# Nanobody substitutions against a bacterial MerR-type protein

The target, a bacterial HTH merR-type domain-containing protein: MLIGELAKTTGLSKDTIRFYEKMGLIDADERQAGTRTYKEFSPLMVERLMMITQGKSLGFTLNEIKYLIQAWGNDIMPTDEKIRVIDSKLEEISEKIQQLEQIKIYLTAKRNGIIGKADIVSG

The starting binder, a nanobody: QLQLVESGGGLVQAGGSLRLSCTASGSDLNMGWFRQGPGKEREFVAYILWDGGTAYYADSVKGRFTISRDNAKNTLYLQMNSLKSEDTAVYYCAAFRLFGPPRRVWGKGTRVTVSS

This is the structural model for those sequences.
């Protein structure tokens, strides 16, 4: 697949695909057409890009996703490291939930102040 | 062991519709459909992410085919509308996941024949 077809299929920009290749998240073969070279991607790179998208949706950084694909995907990650990876992400999610709860409390109080007309209080 | 079981193939006239199903024995799967026509290599048809939020289609099926999933039933669907003779193929369910071996797992396939 050429980069344009890969981009259209996955909904990713060509710049994003080039960035992922530079990071080593996906691979291409170089080919020649006359005096110019171009990159050809295996159709398996659609699946790799889907794994990257999945990892991002779970809150992993691109470097973490690269590690997951390389270590967990090849079954070379020890069990205690798998647990640490998951526990670290669960802790991050718990902190985000707490932050969102605080935002909800703040906005609820703001809304209630409007309804109660307490803003008219002289003082 | 992950297993995939397809169903719903059959004979249909051009312009008709079919719905394929694939039941998986596992969770956290990205799933999709491939097909292999007579004398052709297996080709990508559609994929859907594990949470059902994002779907991808080959250009040849965009606007005619819809991929979806029911995670409560671990079942993948392919709604195929406006079928053409070139859609004649064995359709294979496929699955892969981020947390596990990178190898794609295949079903046994279900045959779709589109008559003119």
């Amino acid at each position: 697949m050429l980069i344009g077809e890969l981009a259209k299929t996955t909904g990713l920009s060509k710049d994003t695909i080039r960035f992922y290749e530079k990071m080593g998240l996906i691979d291409a073969d170089e080919r020649q057409a006359g005096t110019r070279t171009y990159k050809e991607f295996s159709p398996l790179m659609v699946e790799r890009l889907m794994m990257i998208t999945q990892g991002k949706s779970l809150g992993f950084t691109l470097n973490e996703i690269k590690y997951l694909i390389q270590a967990w995907g090849n079954d070379i990650m020890p069990t205690d490291e798998k647990i640490r990876v998951i526990d670290s992400k669960l802790e991050e999610i718990s902190e985000k939930i707490q932050q969102l709860e605080q935002i909800k409390i703040y906005l609820t109080a703001k809304r209630n102040g409007i309804i109660g007309k307490a803003d008219i209080v002289s003082g | 062991q992950l297993q995939l079981v397809e169903s719903g193939g059959g004979l249909v006239q051009a312009g008709g519709s079919l719905r394929l199903s694939c039941t998986a024995s596992g969770s956290d799967l990205n799933m999709g459909w491939f097909r292999q026509g007579p004398g052709k290599e297996r080709e990508f048809v559609a994929y859907i992410l594990w949470d059902g939020g994002t779907a991808y289609y080959a250009d040849s099926v965009k606007g005619r085919f819809t991929i979806s999933r029911d995670n409560a039933k671990n079942t993948l669907y392919l709604q195929m509308n406006s079928l053409k003779s070139e859609d004649t193929a064995v359709y294979y369910c496929a699955a892969f996941r981020l947390f596990g071996p990178p190898r794609r797992v295949w079903g046994k396939g279900t045959r779709v024949t589109v008559s003119s």

The site is mostly helical. It combines hydrophobic target residues, including M50, M51, L58, L68 and W72, with polar Q54 and charged K8 and E47. Numbering runs sequentially along each chain, not by an antibody scheme.

All structures and effects here come from computer prediction rather than measurement. Each variant is compared with the parent, the best design at that point.

## 1. R104→Y

Q: Binder R104 forms a salt bridge with target E47. Judge the R104→Y variant: does predicted binding drop?

A: Yes, it drops sharply. The variant cannot be placed reliably on the target. Tyrosine has no positive charge to pair with E47, which probably accounts for the loss.

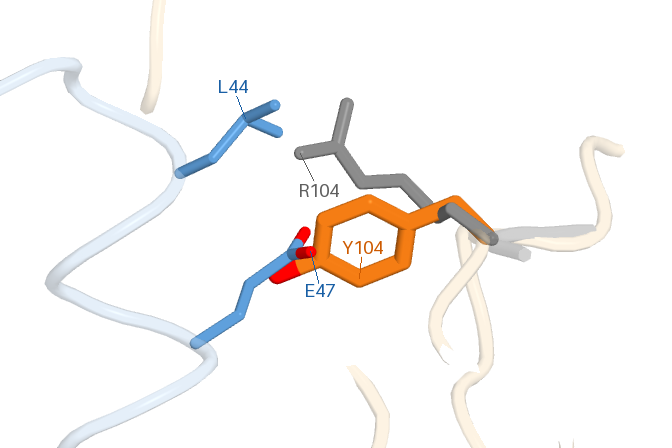
R104→Y laid onto the parent's pose, with the old side chain gray, the new one orange and target L44 and E47 blue. In every panel, a dashed line is a polar contact in that particular model; the discussion ignores those that don't recur across predictions.

## 2. Y47→N

Q: Binder Y47 lies against target V46, E47 and M50 and hydrogen-bonds to E47. What happens to affinity with Y47→N?

A: Predicted affinity holds steady, and the parent stays. Asparagine keeps only the M50 contact, suggesting that the ring and its hydrogen bond are dispensable.

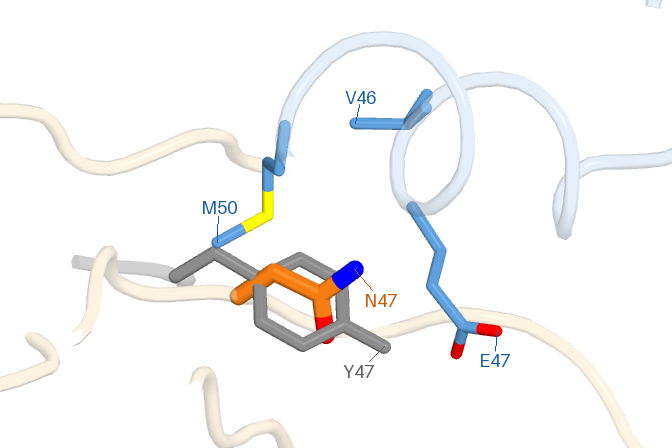
Y47→N beside target V46, E47 and M50.

## 3. G100→P

Q: Binder G100 grazes target W72 and G73. How does G100→P change binding?

A: It erodes predicted binding. The pose becomes uncertain, perhaps because proline forbids a loop shape that glycine allows.

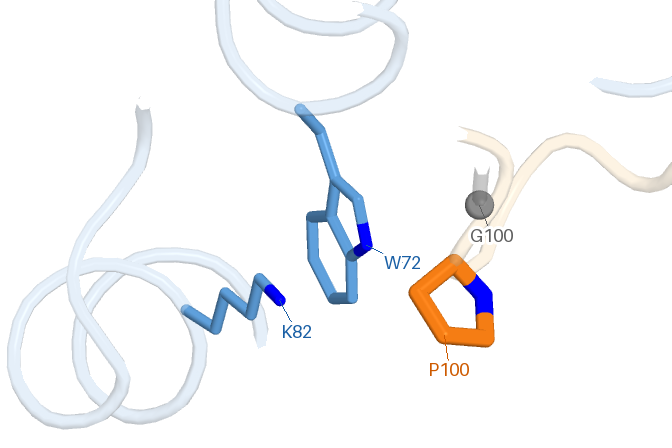
G100→P with target W72 and K82.

## 4. R97→Y

Q: Binder R97 has only marginal contact with target M51. Can you tell me whether R97→Y improves or worsens binding?

A: It worsens computed binding. No dependable pose emerges, and so faint an original contact does not explain the loss.

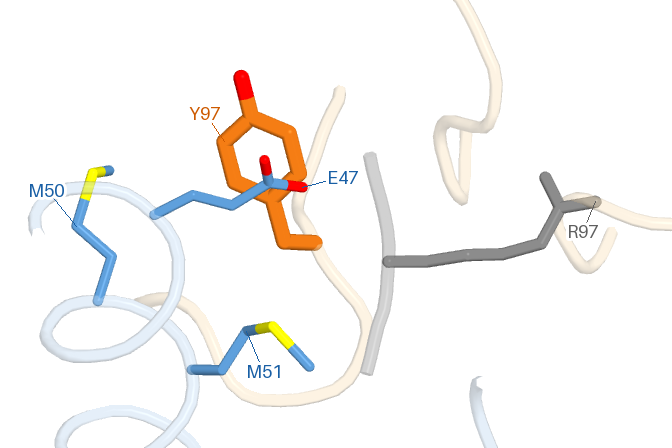
R97→Y with target E47, M50 and M51.

## 5. G100→E

Q: Binder G100 sits just within reach of target W72 and G73. Would the G100→E variant bind less well than the parent?

A: Yes, it is predicted to bind less well. Its contacts are unresolved. Since glutamate and proline both do harm, the loop may need glycine's small size or backbone freedom.

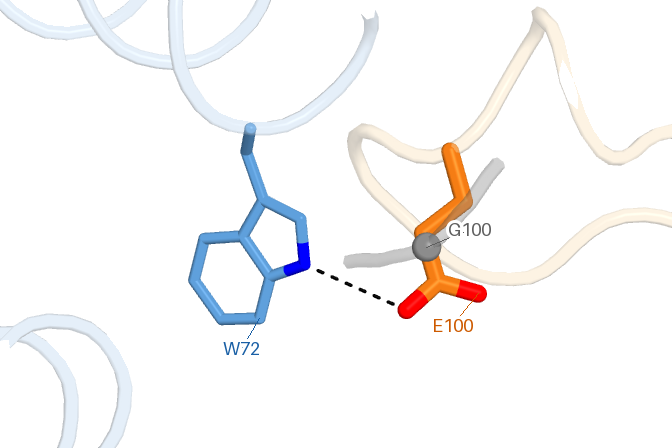
G100→E near target W72.

## 6. W50→H

Q: Binder W50 rests on target Q54 and L58. Judge the W50→H variant: does modelled binding drop?

A: Yes, it drops. The complex is poorly defined, but histidine's smaller, more polar ring plausibly covers this patch less well.

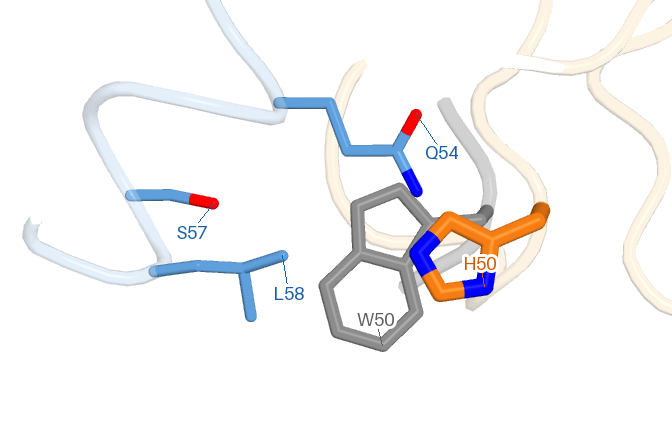
W50→H with target Q54, S57 and L58.

## 7. N30→T

Q: Binder N30 hydrogen-bonds to target Q54. What happens to affinity when N30→T is introduced?

A: Predicted affinity falls. The new contacts are uncertain. Threonine can also hydrogen-bond, but its shorter, branched side chain may not reach Q54.

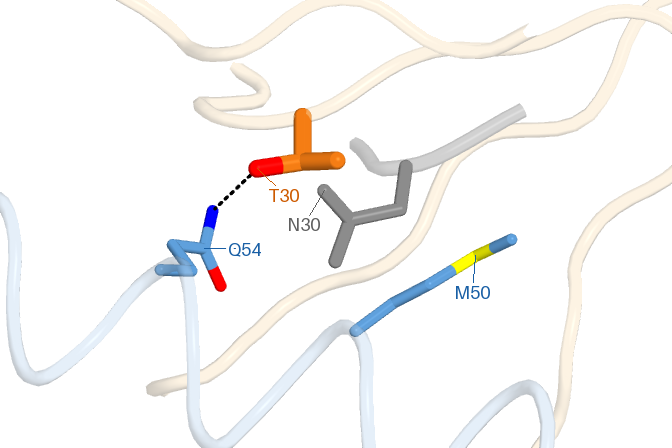
N30→T near target M50 and Q54.

## 8. L98→G

Q: Binder L98 touches target L68. Briefly, how does L98→G change binding?

A: It weakens expected binding, leaving no trustworthy pose. Removing the side chain probably sacrifices hydrophobic packing and may loosen the loop.

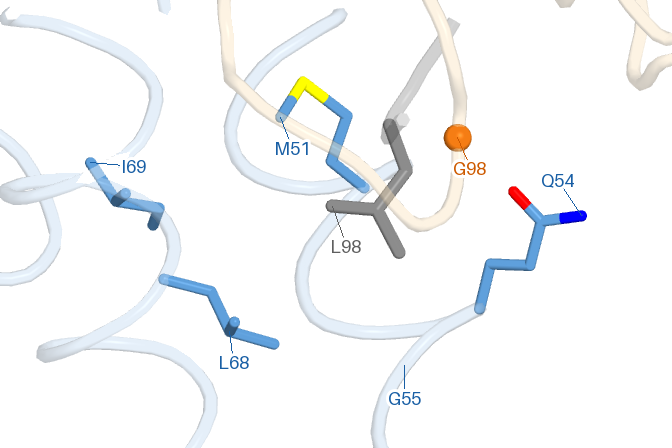
L98→G with target M51, Q54, L68 and I69.

## 9. Y56→I

Q: Binder Y56 contacts target T10 and M50. Does Y56→I improve or worsen binding?

A: It improves predicted binding, and this variant becomes the parent. Isoleucine keeps both contacts and adds target T9, while binder L98 gains contact with target Q54. A compact, branched hydrophobe may fit among the threonines and methionine better than a long aromatic side chain.

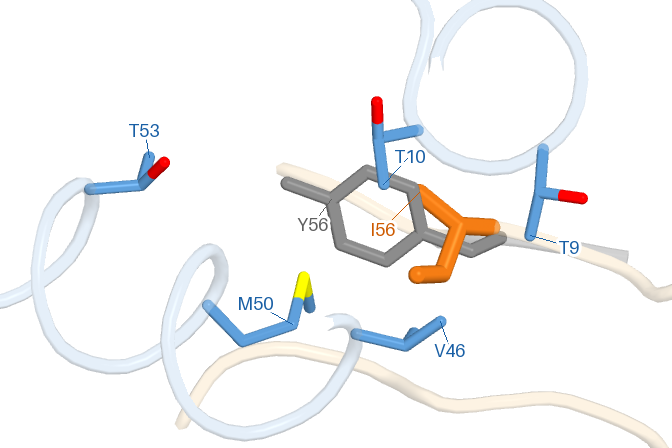
Y56→I with target T9, T10, V46, M50 and T53.

## 10. L49→F

Q: Binder L49 sits against target M50 and T53. Would the L49→F variant bind less well than the parent?

A: No, it is expected to bind about as well, and leucine stays. Phenylalanine meets the same residues, while binder I56 loses target T9 and T10. The extra bulk seems tolerated but unhelpful.

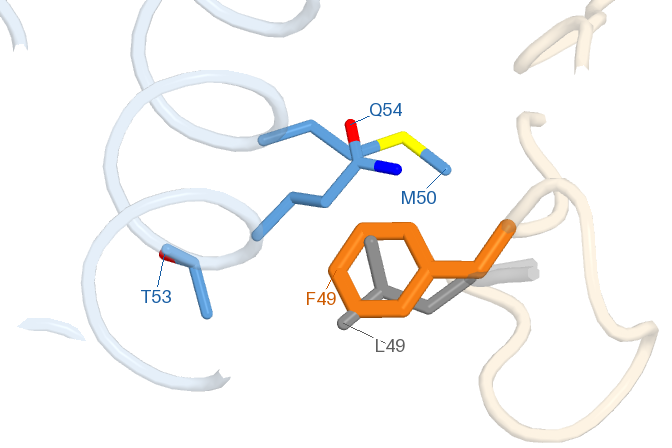
L49→F beside target M50, T53 and Q54.

## 11. W50→R

Q: Binder W50 covers target Q54 and L58. Judge the W50→R variant: does computed binding drop?

A: Yes, it drops steeply. No clear binding arrangement is found. As with histidine, polarity may be the trouble, and a flexible, charged side chain is likely a particularly poor partner for L58.

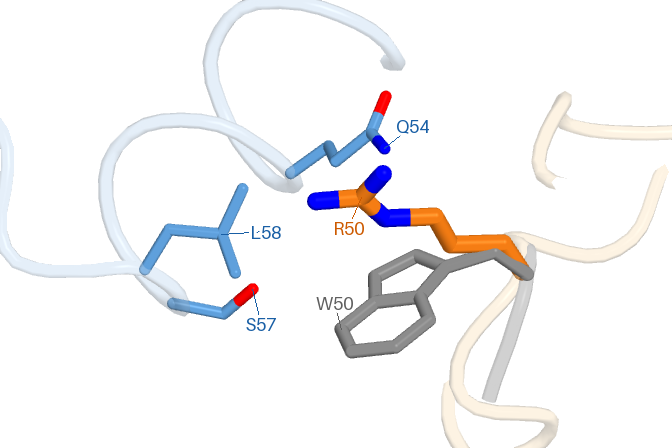
W50→R laid onto the parent's pose, with target Q54, S57 and L58.

## 12. P102→N

Q: Binder P102 leans on target G73. What happens to affinity with P102→N?

A: Predicted affinity rises, and the substitution joins I56 in the parent. Asparagine keeps the G73 contact and hydrogen-bonds to target N74 and the backbone of target I69. Its own backbone also bonds with that of G73. Proline has no hydrogen-bond donor, so satisfying these polar groups probably explains the gain.

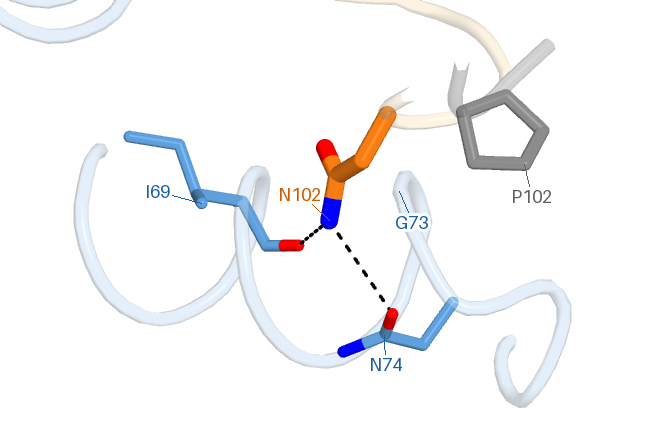
P102→N with target I69, G73 and N74.

## 13. T54→Y

Q: Binder T54 brushes target M50 and T53. In short, how does T54→Y change binding?

A: It leaves modelled binding about as is and is not kept. Tyrosine lies against T53 and hydrogen-bonds to it, while binder L98 gains contact with target I69 and a backbone hydrogen bond to target Q54. However, binder F44 and I56 lose target T9 and T10, respectively, so the changes may cancel.

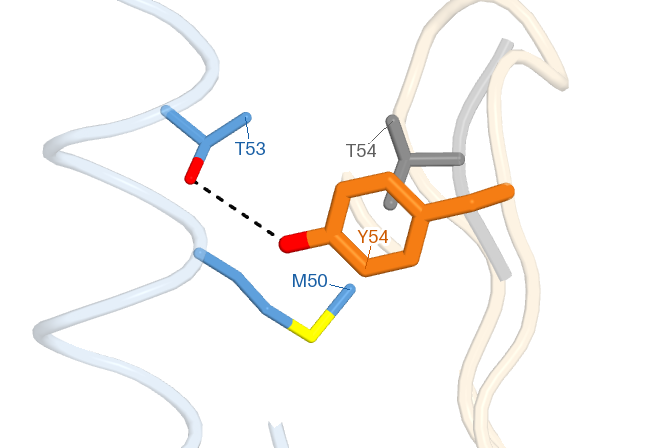
T54→Y beside target M50 and T53.

## 14. F96→Q

Q: Binder F96 presses against target E47, M50 and M51. Can you tell me whether F96→Q improves or worsens binding?

A: It improves predicted binding, so the parent now carries I56, Q96 and N102. Glutamine retains E47 and M51, and binder F34 newly meets target P43, L44 and E47. Meanwhile, binder Y47 loses target V46 and its hydrogen bond to E47, and binder W50 loses target L58. A slimmer, polar side chain may suit charged E47 and let the surfaces settle differently.

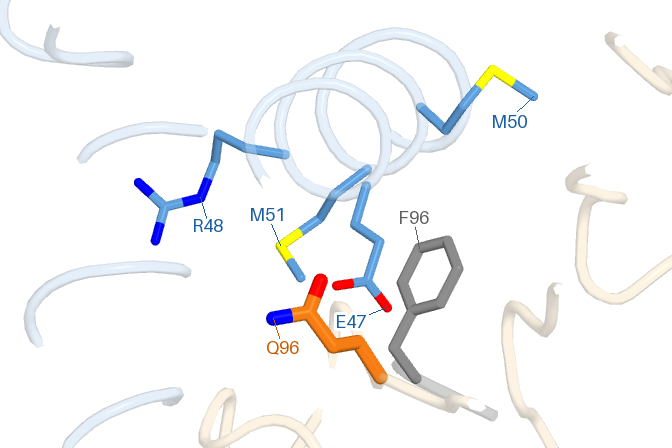
F96→Q with target E47, R48, M50 and M51.

## 15. Q96→Y

Q: Binder Q96 touches target E47 and M51. Would the Q96→Y variant bind less well than the parent?

A: Yes, less well in the prediction. Tyrosine touches the same residues, so the contacts alone do not explain it. With phenylalanine also trailing glutamine, an aromatic ring may be too bulky here.

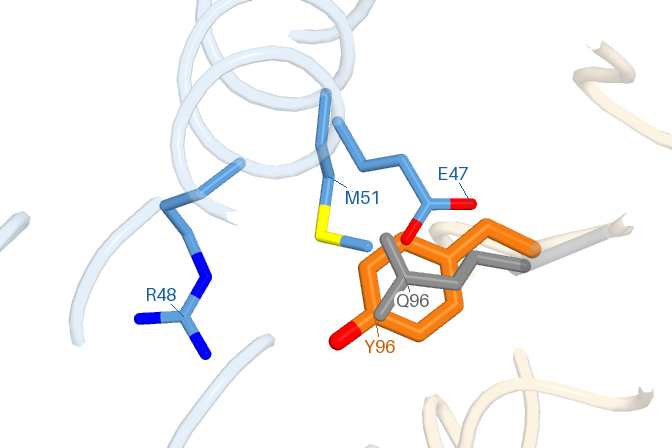
Q96→Y with target E47, R48 and M51.

## 16. Y47→P

Q: Binder Y47 now rests on target E47 and M50. Judge the Y47→P variant: does expected binding drop?

A: Yes, by a wide margin. Proline keeps only M50. Binder F34 loses target P43 and L44, and binder L49 loses target Q54, although binder W50, I56 and N102 gain contacts. Because asparagine is tolerated here in the starting design, distortion of the strand by proline is a likelier cause than loss of the ring.

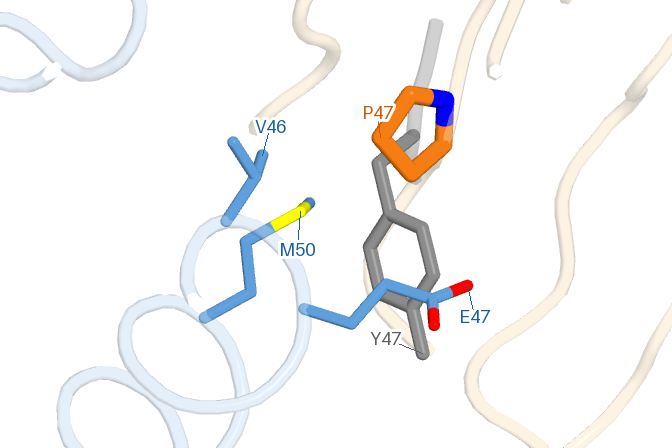
Y47→P beside target V46, E47 and M50.

## 17. L49→M

Q: Binder L49 now contacts target M50 and Q54. What happens to affinity when L49→M is introduced?

A: Computed affinity holds steady, and the parent is unchanged. Methionine keeps both contacts, though binder T54, L98 and R104 lose packing against target M50, M51 and E47, respectively. Together with phenylalanine, this suggests that various hydrophobic shapes serve here.

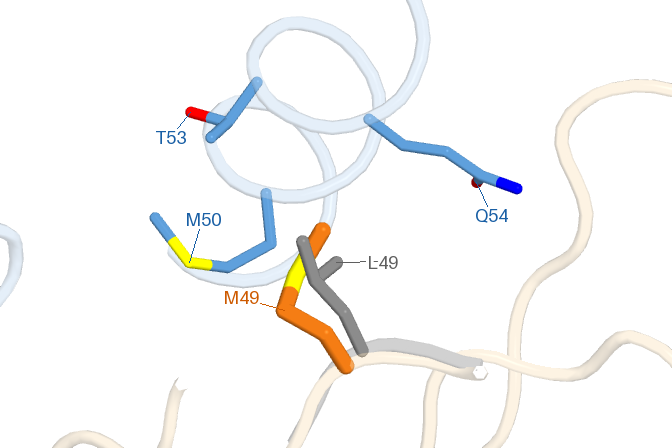
L49→M beside target M50, T53 and Q54.

## 18. Y47→R

Q: Binder Y47 lies against target E47 and M50. How does Y47→R change binding?

A: It severely erodes predicted binding, and the binder's placement becomes unreliable. Despite the acidic E47 nearby, burying a long, charged side chain beside M50 may carry a cost that small, neutral asparagine avoids.

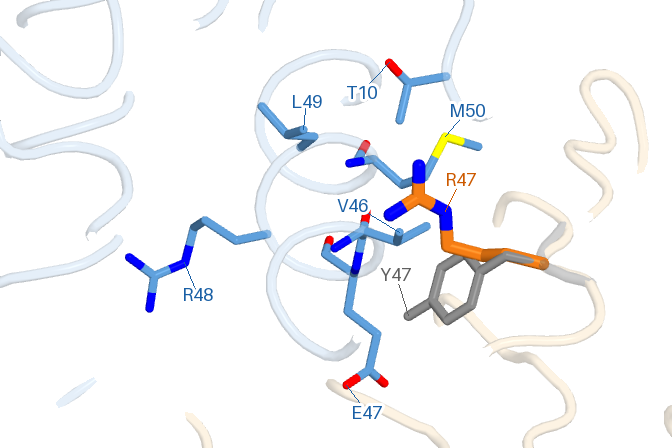
Y47→R laid onto the parent's pose, with target residues including V46, E47 and M50.

## 19. W50→F

Q: Binder W50 now rests on target Q54. Would the W50→F variant bind less well than the parent?

A: No, it is predicted to bind about as well, and tryptophan stays. Phenylalanine keeps the Q54 contact. Binder Y47 regains its hydrogen bond to target E47, while binder R104 loses packing against target L44 and E47. Given the histidine and arginine results, a largely nonpolar ring seems to be what matters.

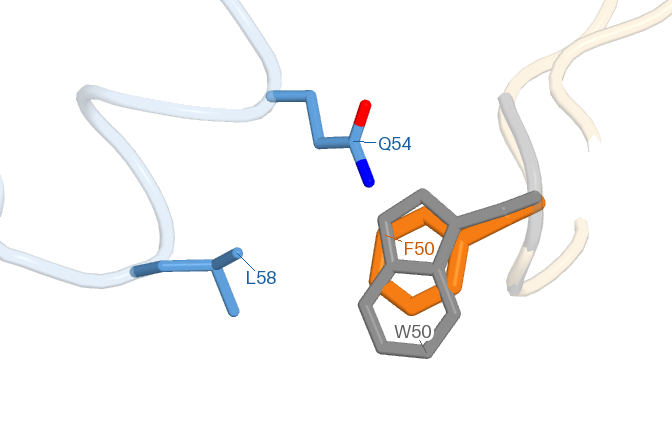
W50→F with target Q54 and L58.

## The final design

The best design carries Y56→I + F96→Q + P102→N. It is predicted to bind far better than the starting nanobody, and its interface is modelled with confidence.

Its sequence: QLQLVESGGGLVQAGGSLRLSCTASGSDLNMGWFRQGPGKEREFVAYILWDGGTAIYADSVKGRFTISRDNAKNTLYLQMNSLKSEDTAVYYCAAQRLFGPNRRVWGKGTRVTVSS

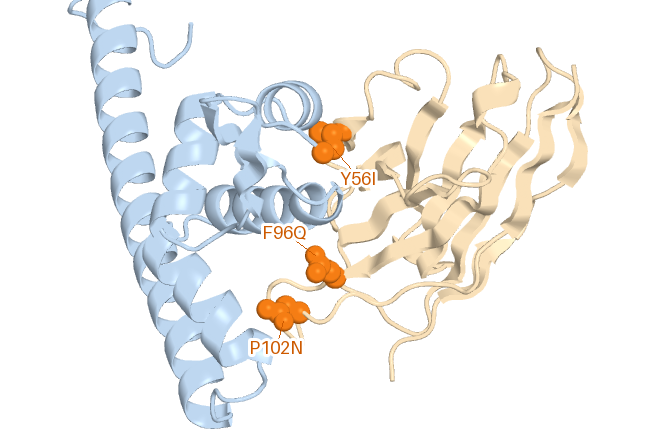
The whole final complex, with the target pale blue, the binder pale orange and the side chains from Y56→I + F96→Q + P102→N as orange spheres.

## What this target wants

The predictions favor hydrophobic packing bordered by well-placed polar groups. Binder L98 and F99 meet the target around L68, with F99, never varied, also reaching L58, F60, W72 and I86. Isoleucine is favored over tyrosine at binder position 56, against target T10 and M50. Binder position 50 does best with tryptophan or phenylalanine, while position 49 accepts leucine, methionine or phenylalanine.

Among polar residues, the predictions favor binder R104 paired with target E47, binder Q96 beside that same glutamate, and binder N30 bonded to target Q54. Asparagine at binder position 102 engages the target backbone at I69 and G73.

On the binder, they argue against proline or arginine at 47, histidine or arginine at 50, aromatic rings at 96, threonine at 30, tyrosine at 97 or 104, and glycine at 98. At 100, they prefer glycine to either proline or glutamate.